Client: My target is the acyl carrier protein of Novosphingobium sp. B1: MTLPDYITRYLRNPLICPRQDRITDPLATWSDLGMHDGARDLARWEIAMLIEDETGCPMIADDVIEKWETLADVAEAAMWFEGVVV

The starting design is a 91-residue minibinder: VAKAYRDFSFSKADAKAVFRYLIRRFKELQQEKKKLKKKKKSKRAKERVKKIEKLLKRLKKFIVDLAEYIQKTSGDDYSEEEKLLKEVLAQ

What is the site like?

Consultant: The target's helices present Leu42, Trp45 and Met49, a hydrophobic patch bordered by acidic Asp41, Glu46, Glu52, Asp53 and Asp62. Its loops add Leu15, Ile16, His36 and Met59. The binder meets this surface with two helices and a loop. Every structure and outcome here is computed, with nothing measured at the bench.

Client: Round 1 changes the binder with Y21K and K54H. What happens?

Consultant: Tyr21, on helix 1, rests against the target's Leu15 and Ile16, while Lys54, on helix 2, forms a salt bridge with its Asp62. The variant ranks far worse than the start. It has no reliable placement, so losing either the aromatic packing or the charge pair could be responsible.

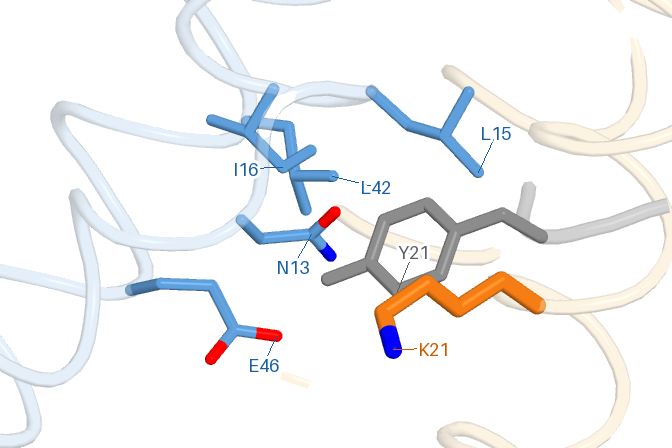
Y21K near target Leu15 and Ile16, with the old side chain gray, the new one orange and target residues blue. Throughout, dashed lines are the polar contacts of just the one model drawn; some don't hold up in repeat predictions, and the text doesn't count them.

Client: What about F10R, K54L and R58D in round 2?

Consultant: The binder's loop residue Phe10 touches target His36, and Lys54 pairs with target Asp62. Arg58, on helix 2, bridges to the target's Asp41 and Glu66 and lies against its Trp45. The modelled interface deteriorates sharply, leaving the binding geometry uncertain. Removing two positive charges from helix 2 and adding a negative one plausibly suits this acidic border poorly.

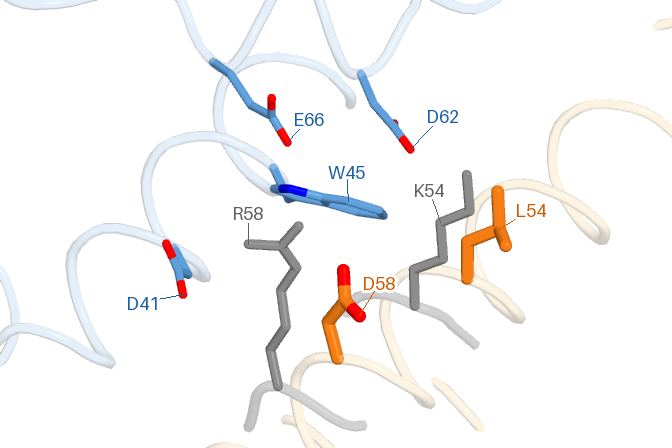
R58D and K54L with target Asp41, Trp45, Asp62 and Glu66.

Client: Round 3 brings S9L, R25Y and R58H.

Consultant: Ser9, in the binder's loop, has no lasting contact. Arg25, on helix 1, pairs with target Glu46, and Arg58 with target Asp41 and Glu66. This ranks lower. Tyr25 hydrogen-bonds to Glu46 and His58 leans on the target's Asp41 and Trp45, but these contacts probably fail to replace the salt bridges.

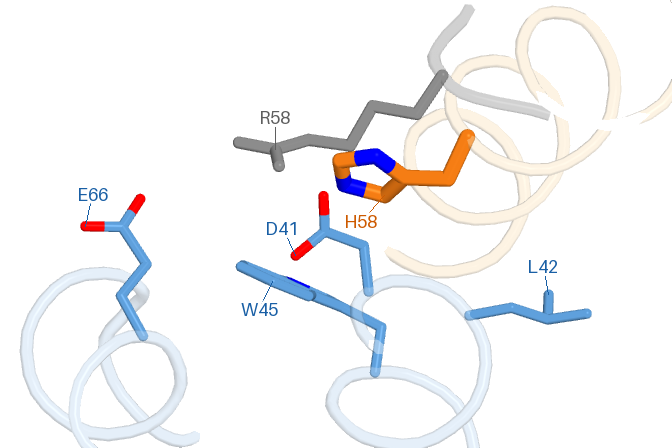
R58H beside target Asp41, Trp45 and Glu66.

Client: And round 4, with R25Y, R44K and R58K?

Consultant: Besides those same two arginines, this replaces Arg44 on helix 2, which hydrogen-bonds to the target backbone at Glu52 and Cys57. The combination is predicted to diminish binding. The binder shifts, its Lys44 only grazes target Gly56, and neither Tyr25 nor Lys58 forms a salt bridge. Lysine keeps arginine's charge, but perhaps lacks the necessary reach and hydrogen-bonding geometry.

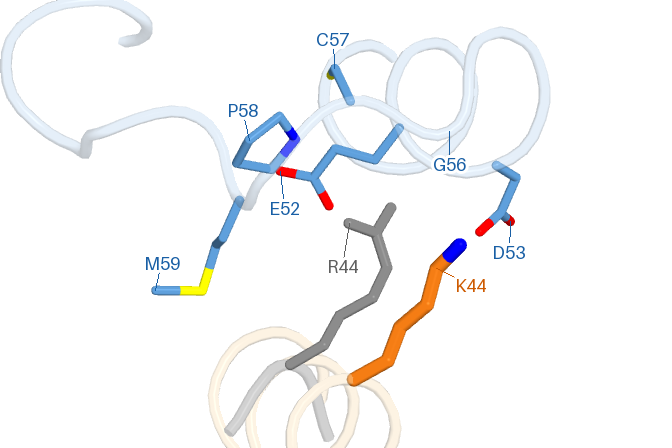
R44K near target Glu52, Gly56 and Cys57.

Client: How do D7N, F10E and K51R fare in round 5?

Consultant: The binder's Asp7 pairs with target Arg40 and, like Phe10, touches target His36. Lys51, on helix 2, contacts the target's Trp45, Met49, Glu52 and Ile60 backbone. The ranking is about the same, so the start remains the working design. Arg51 preserves those contacts, while Asn7 barely reaches the target and Glu10 lets go, suggesting these loop contacts contribute little.

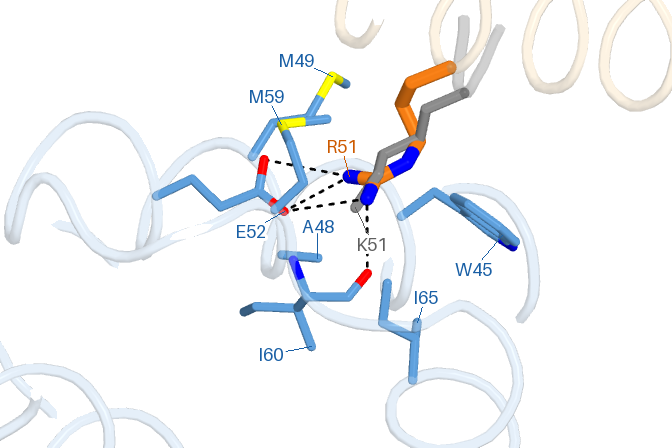
K51R with target Trp45, Met49, Glu52 and Ile60.

Client: Round 6 is R48Y with L55R.

Consultant: Both are on helix 2. Arg48 bridges to target Glu52 and Asp53, and Leu55 sits against target Leu42 and Trp45. The design ranks far lower, with no dependable pose. Pushing a charge into the hydrophobic patch is a likely cost, though removing the salt bridges could matter too.

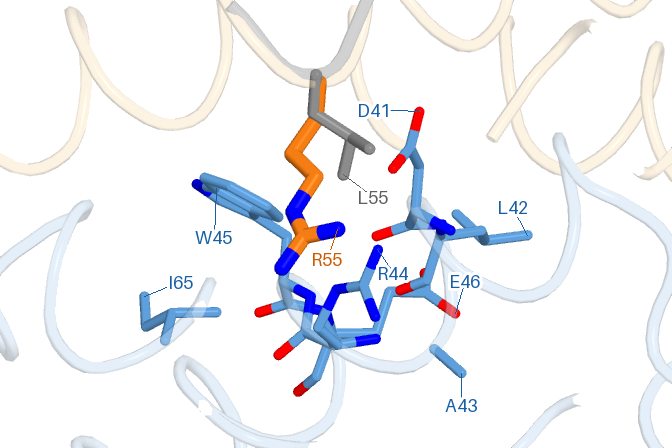
L55R laid onto the earlier design's pose, near target Leu42, Trp45 and Glu46.

Client: What of F10I and R58H in round 7?

Consultant: These replace the binder's ring against target His36 and its arginine between target Asp41 and Glu66. The modelled interface holds about level. Ile10 makes no lasting contact, and His58 packs against the target's Asp41 and Trp45 without salt bridges. Those bridges therefore look dispensable, which turns suspicion toward R25Y in round 3. Neither change is kept.

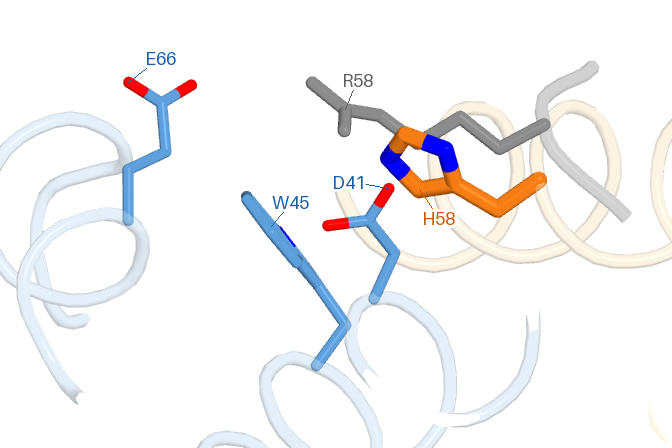
R58H with target Asp41, Trp45 and Glu66.

Client: Round 8 pairs V18L with T73I.

Consultant: Val18, on helix 1, touches target His36, whereas Thr73, on helix 2, has no regular partner. The modelled interface improves, and both changes enter the working design. Leu18 now meets target Leu15, and the binder's Leu55 and Phe62 gain contacts with target Glu46 and Ala39, respectively. Ile73 still has no partner. Leucine's longer reach is a plausible explanation, but the changes are not separated.

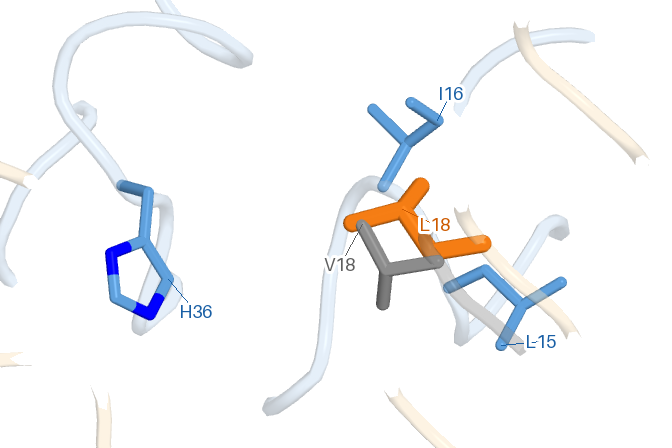
V18L among target Leu15, Ile16 and His36.

Client: From there, what do R25Y and R44F do in round 9?

Consultant: Arg25 holds the salt bridge to target Glu46, and Arg44 the hydrogen bonds to the target's backbone. The pair ranks worse. Tyr25 again hydrogen-bonds to Glu46, and Phe44 rests on target Pro58. Neither ring is charged, and phenylalanine's cannot donate those backbone bonds, so weaker polar anchoring is a reasonable inference.

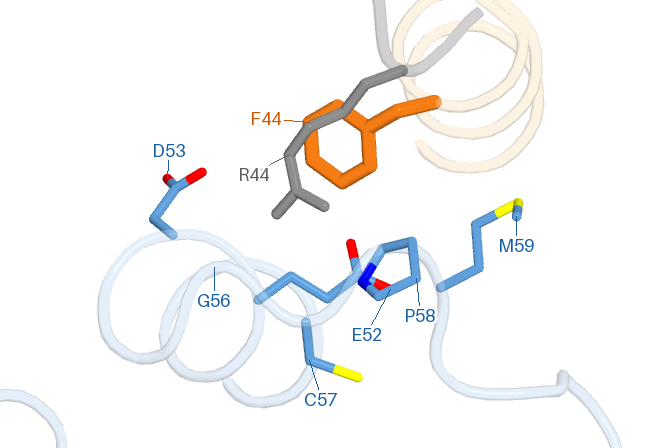
R44F near target Glu52, Cys57 and Pro58.

Client: Round 10 tries E47N and F62M.

Consultant: On helix 2, Glu47 lies against target Met59, and Phe62 covers target Gly38 and Ala39. These changes are predicted to diminish binding. Asn47 still touches Met59, while Met62 meets the target's Gly38 and Leu42, and the binder's Arg44 loses its bond to target Cys57. A flat ring may cover such small residues better, though either change could be at fault.

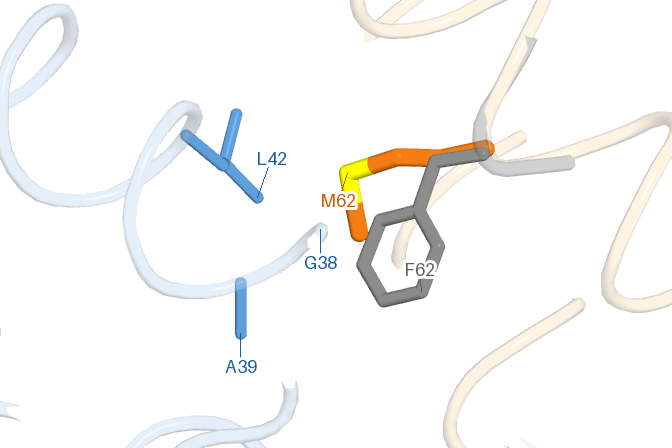
F62M beside target Gly38, Ala39 and Leu42.

Client: And F10E, L18A and L55A in round 11?

Consultant: The binder's Phe10 now has no stable contact. Leu18 touches target Leu15, and Leu55 nestles among target Leu42, Trp45, Glu46 and Met49. The modelled interface deteriorates. Ala18 still reaches Leu15, but Ala55 only skims its patch, suggesting that a methyl group fills too little space there.

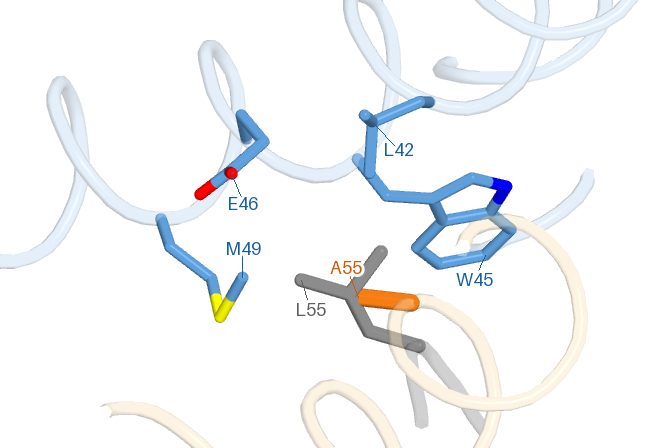
L55A with target Leu42, Trp45 and Met49.

Client: Round 12 combines F8I, F10I and R48K.

Consultant: In the binder's loop, Phe8 touches target His36 and Phe10 is free. Arg48 lies on target Met49 and pairs with target Asp53. The ranking hardly moves, and the working design stays. Neither isoleucine engages the target, but Lys48 retains the Asp53 bridge, so a positive charge may be enough there.

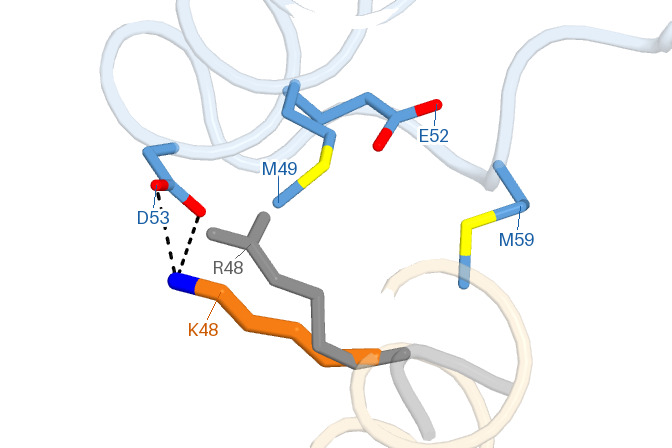
R48K near target Met49 and Asp53.

Client: What if R48K comes with K51M, as in round 13?

Consultant: Arg48 has those same partners. Lys51 lies across target Trp45, Met49 and Met59, and bonds to the target's Glu52 and Ile60 backbone. This ranks higher, and both changes carry forward. Lys48 keeps its bridge to target Asp53, while Met51 gives up the polar bonds and packs against Trp45 and Met49. An uncharged chain may suit that greasy surface better, although K51M is never tested alone.

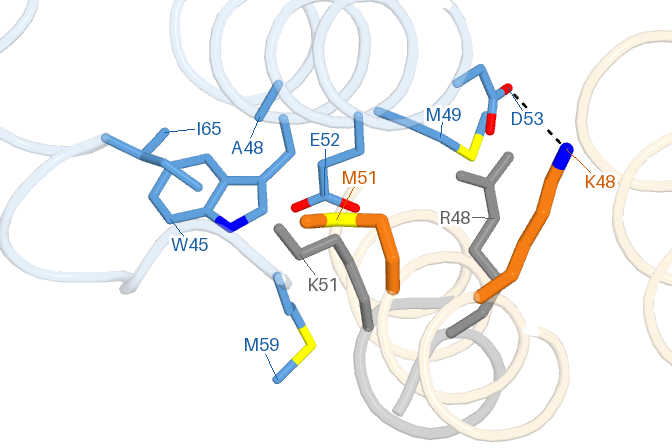
K51M and R48K with target Trp45, Met49, Glu52 and Asp53.

Client: Round 14 has R25H and L59W.

Consultant: Arg25 pairs with target Glu46, and Leu59, on helix 2, touches target Leu42. The changes are predicted to diminish binding greatly. No trustworthy pose emerges to show why, but histidine is shorter than arginine and mostly neutral, and tryptophan may crowd the interface.

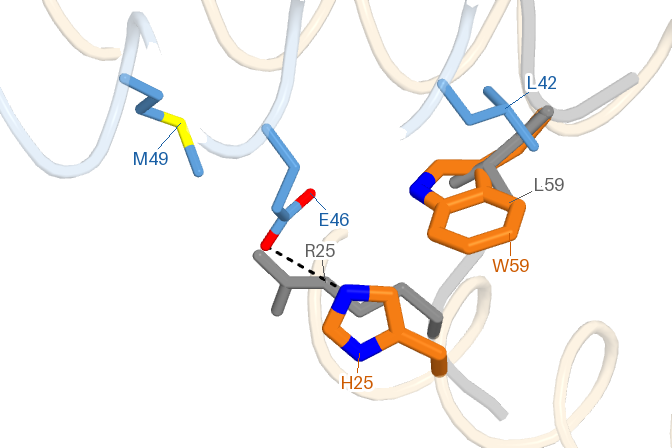
R25H and L59W near target Leu42 and Glu46.

Client: How about E47D and K50R in round 15?

Consultant: Glu47 now just brushes target Pro58 and Met59, and Lys50, a turn along helix 2, leans on that methionine. Predicted binding is essentially unchanged, and neither change is adopted. Both new side chains touch Met59, so this edge seems to tolerate swaps that preserve charge.

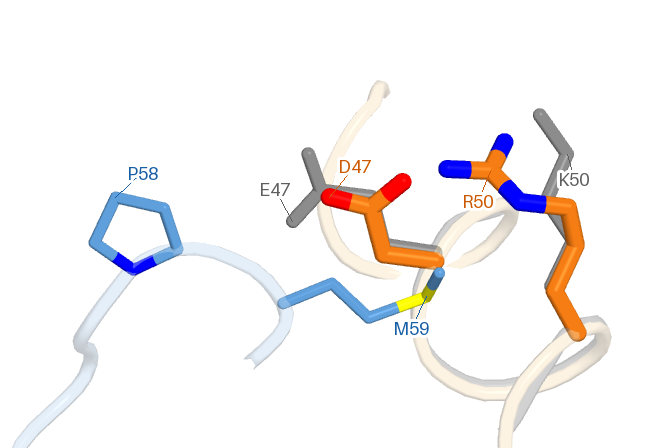
E47D and K50R beside target Pro58 and Met59.

Client: Round 16 makes Y21H, K54L and L55K.

Consultant: Tyr21 contacts target Ile16, Lys54 target Trp45 and Asp62, and Leu55 target Trp45, Glu46 and Met49. The variant ranks far worse and cannot be placed reliably. As in round 6, a charge at binder position 55 is suspect, but the other two changes also remove established contacts.

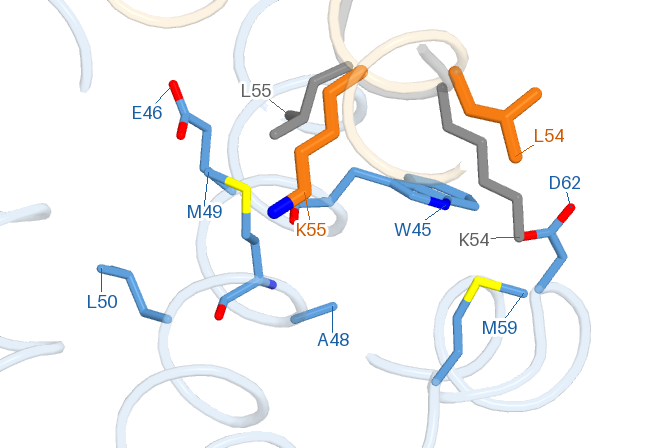
L55K and K54L laid onto the earlier design's pose, with target Trp45, Met49 and Asp62.

Client: What follows from F10V and K54Y in round 17?

Consultant: Phe10 only grazes target Leu15, while Lys54 both lies on target Trp45 and pairs with target Asp62. The design ranks lower. Val10 has no lasting contact, and Tyr54 packs against the target's Trp45 and Met59. That packing probably does not repay the lost salt bridge.

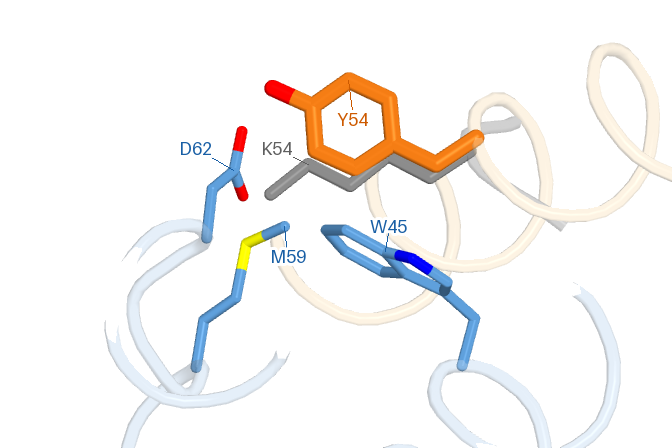
K54Y with target Trp45, Met59 and Asp62.

Client: Round 18 introduces D14E, E47Q and L55V.

Consultant: Asp14, on helix 1, barely reaches target Leu15, Glu47 brushes target Pro58 and Met59, and Leu55 occupies the hydrophobic patch. Together the changes are predicted to boost binding, and all join the working design. Gln47 hydrogen-bonds to the target's Glu52 and Cys57 backbone, Val55 keeps leucine's partners, and Glu14 stays marginal. An amide may fit this acidic neighborhood better than a carboxylate, though no single change can take the credit.

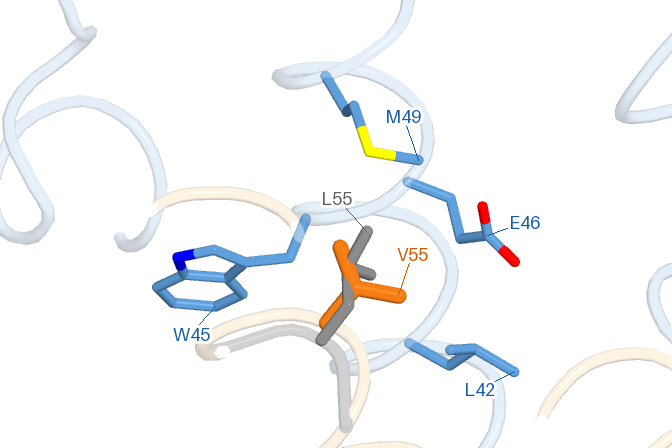
L55V among target Trp45, Glu46 and Met49.

Client: And Y5E with L18K in round 19?

Consultant: Tyr5, in the binder's loop, has no consistent contact, and Leu18 rests on target Leu15. The modelled interface deteriorates severely. There is no credible pose to inspect, but a charged lysine would plausibly be a poor partner for that leucine.

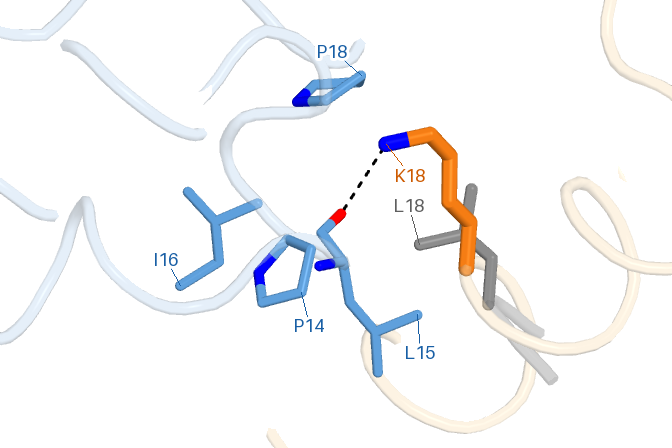
L18K near target Leu15 and Ile16.

Client: Which design is best overall?

Consultant: The one from round 18, which ranks far better than the start and has a confidently predicted interface. It carries D14E, V18L, E47Q, R48K, K51M, L55V and T73I: VAKAYRDFSFSKAEAKALFRYLIRRFKELQQEKKKLKKKKKSKRAKQKVKMIEKVLKRLKKFIVDLAEYIQKISGDDYSEEEKLLKEVLAQ

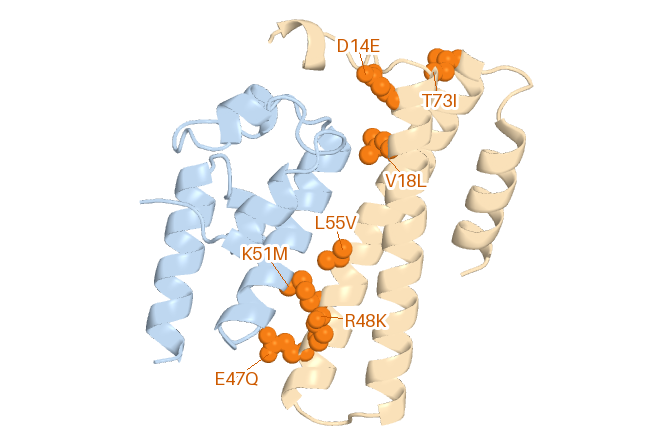
The final complex, with the target pale blue, the binder pale orange and side chains that differ from the start as orange spheres.

Client: So what does this target want from a binder?

Consultant: The predictions favor a hydrophobic center, with the binder's Met51 and Val55 over the target's Trp45 and Met49 patch, Leu59 on target Leu42, and Phe62 across target Gly38 and Ala39. On helix 1, Leu18 and Tyr21 cover the target's Leu15 and Ile16.

Around that center, they favor positive side chains at binder positions 25, 48 and 54, facing target Glu46, Asp53 and Asp62, respectively. They also favor hydrogen-bond donors, the binder's Arg44 and Gln47, near target Glu52 and Cys57. Binder position 10 and the salt bridges of Arg58 appear more forgiving.

Since the changes come in groups, the warnings are inferences: avoid positive charge at binder positions 18 and 55, shrinking 55 to alanine, and replacing Tyr21, Arg25, Arg44 or Lys54.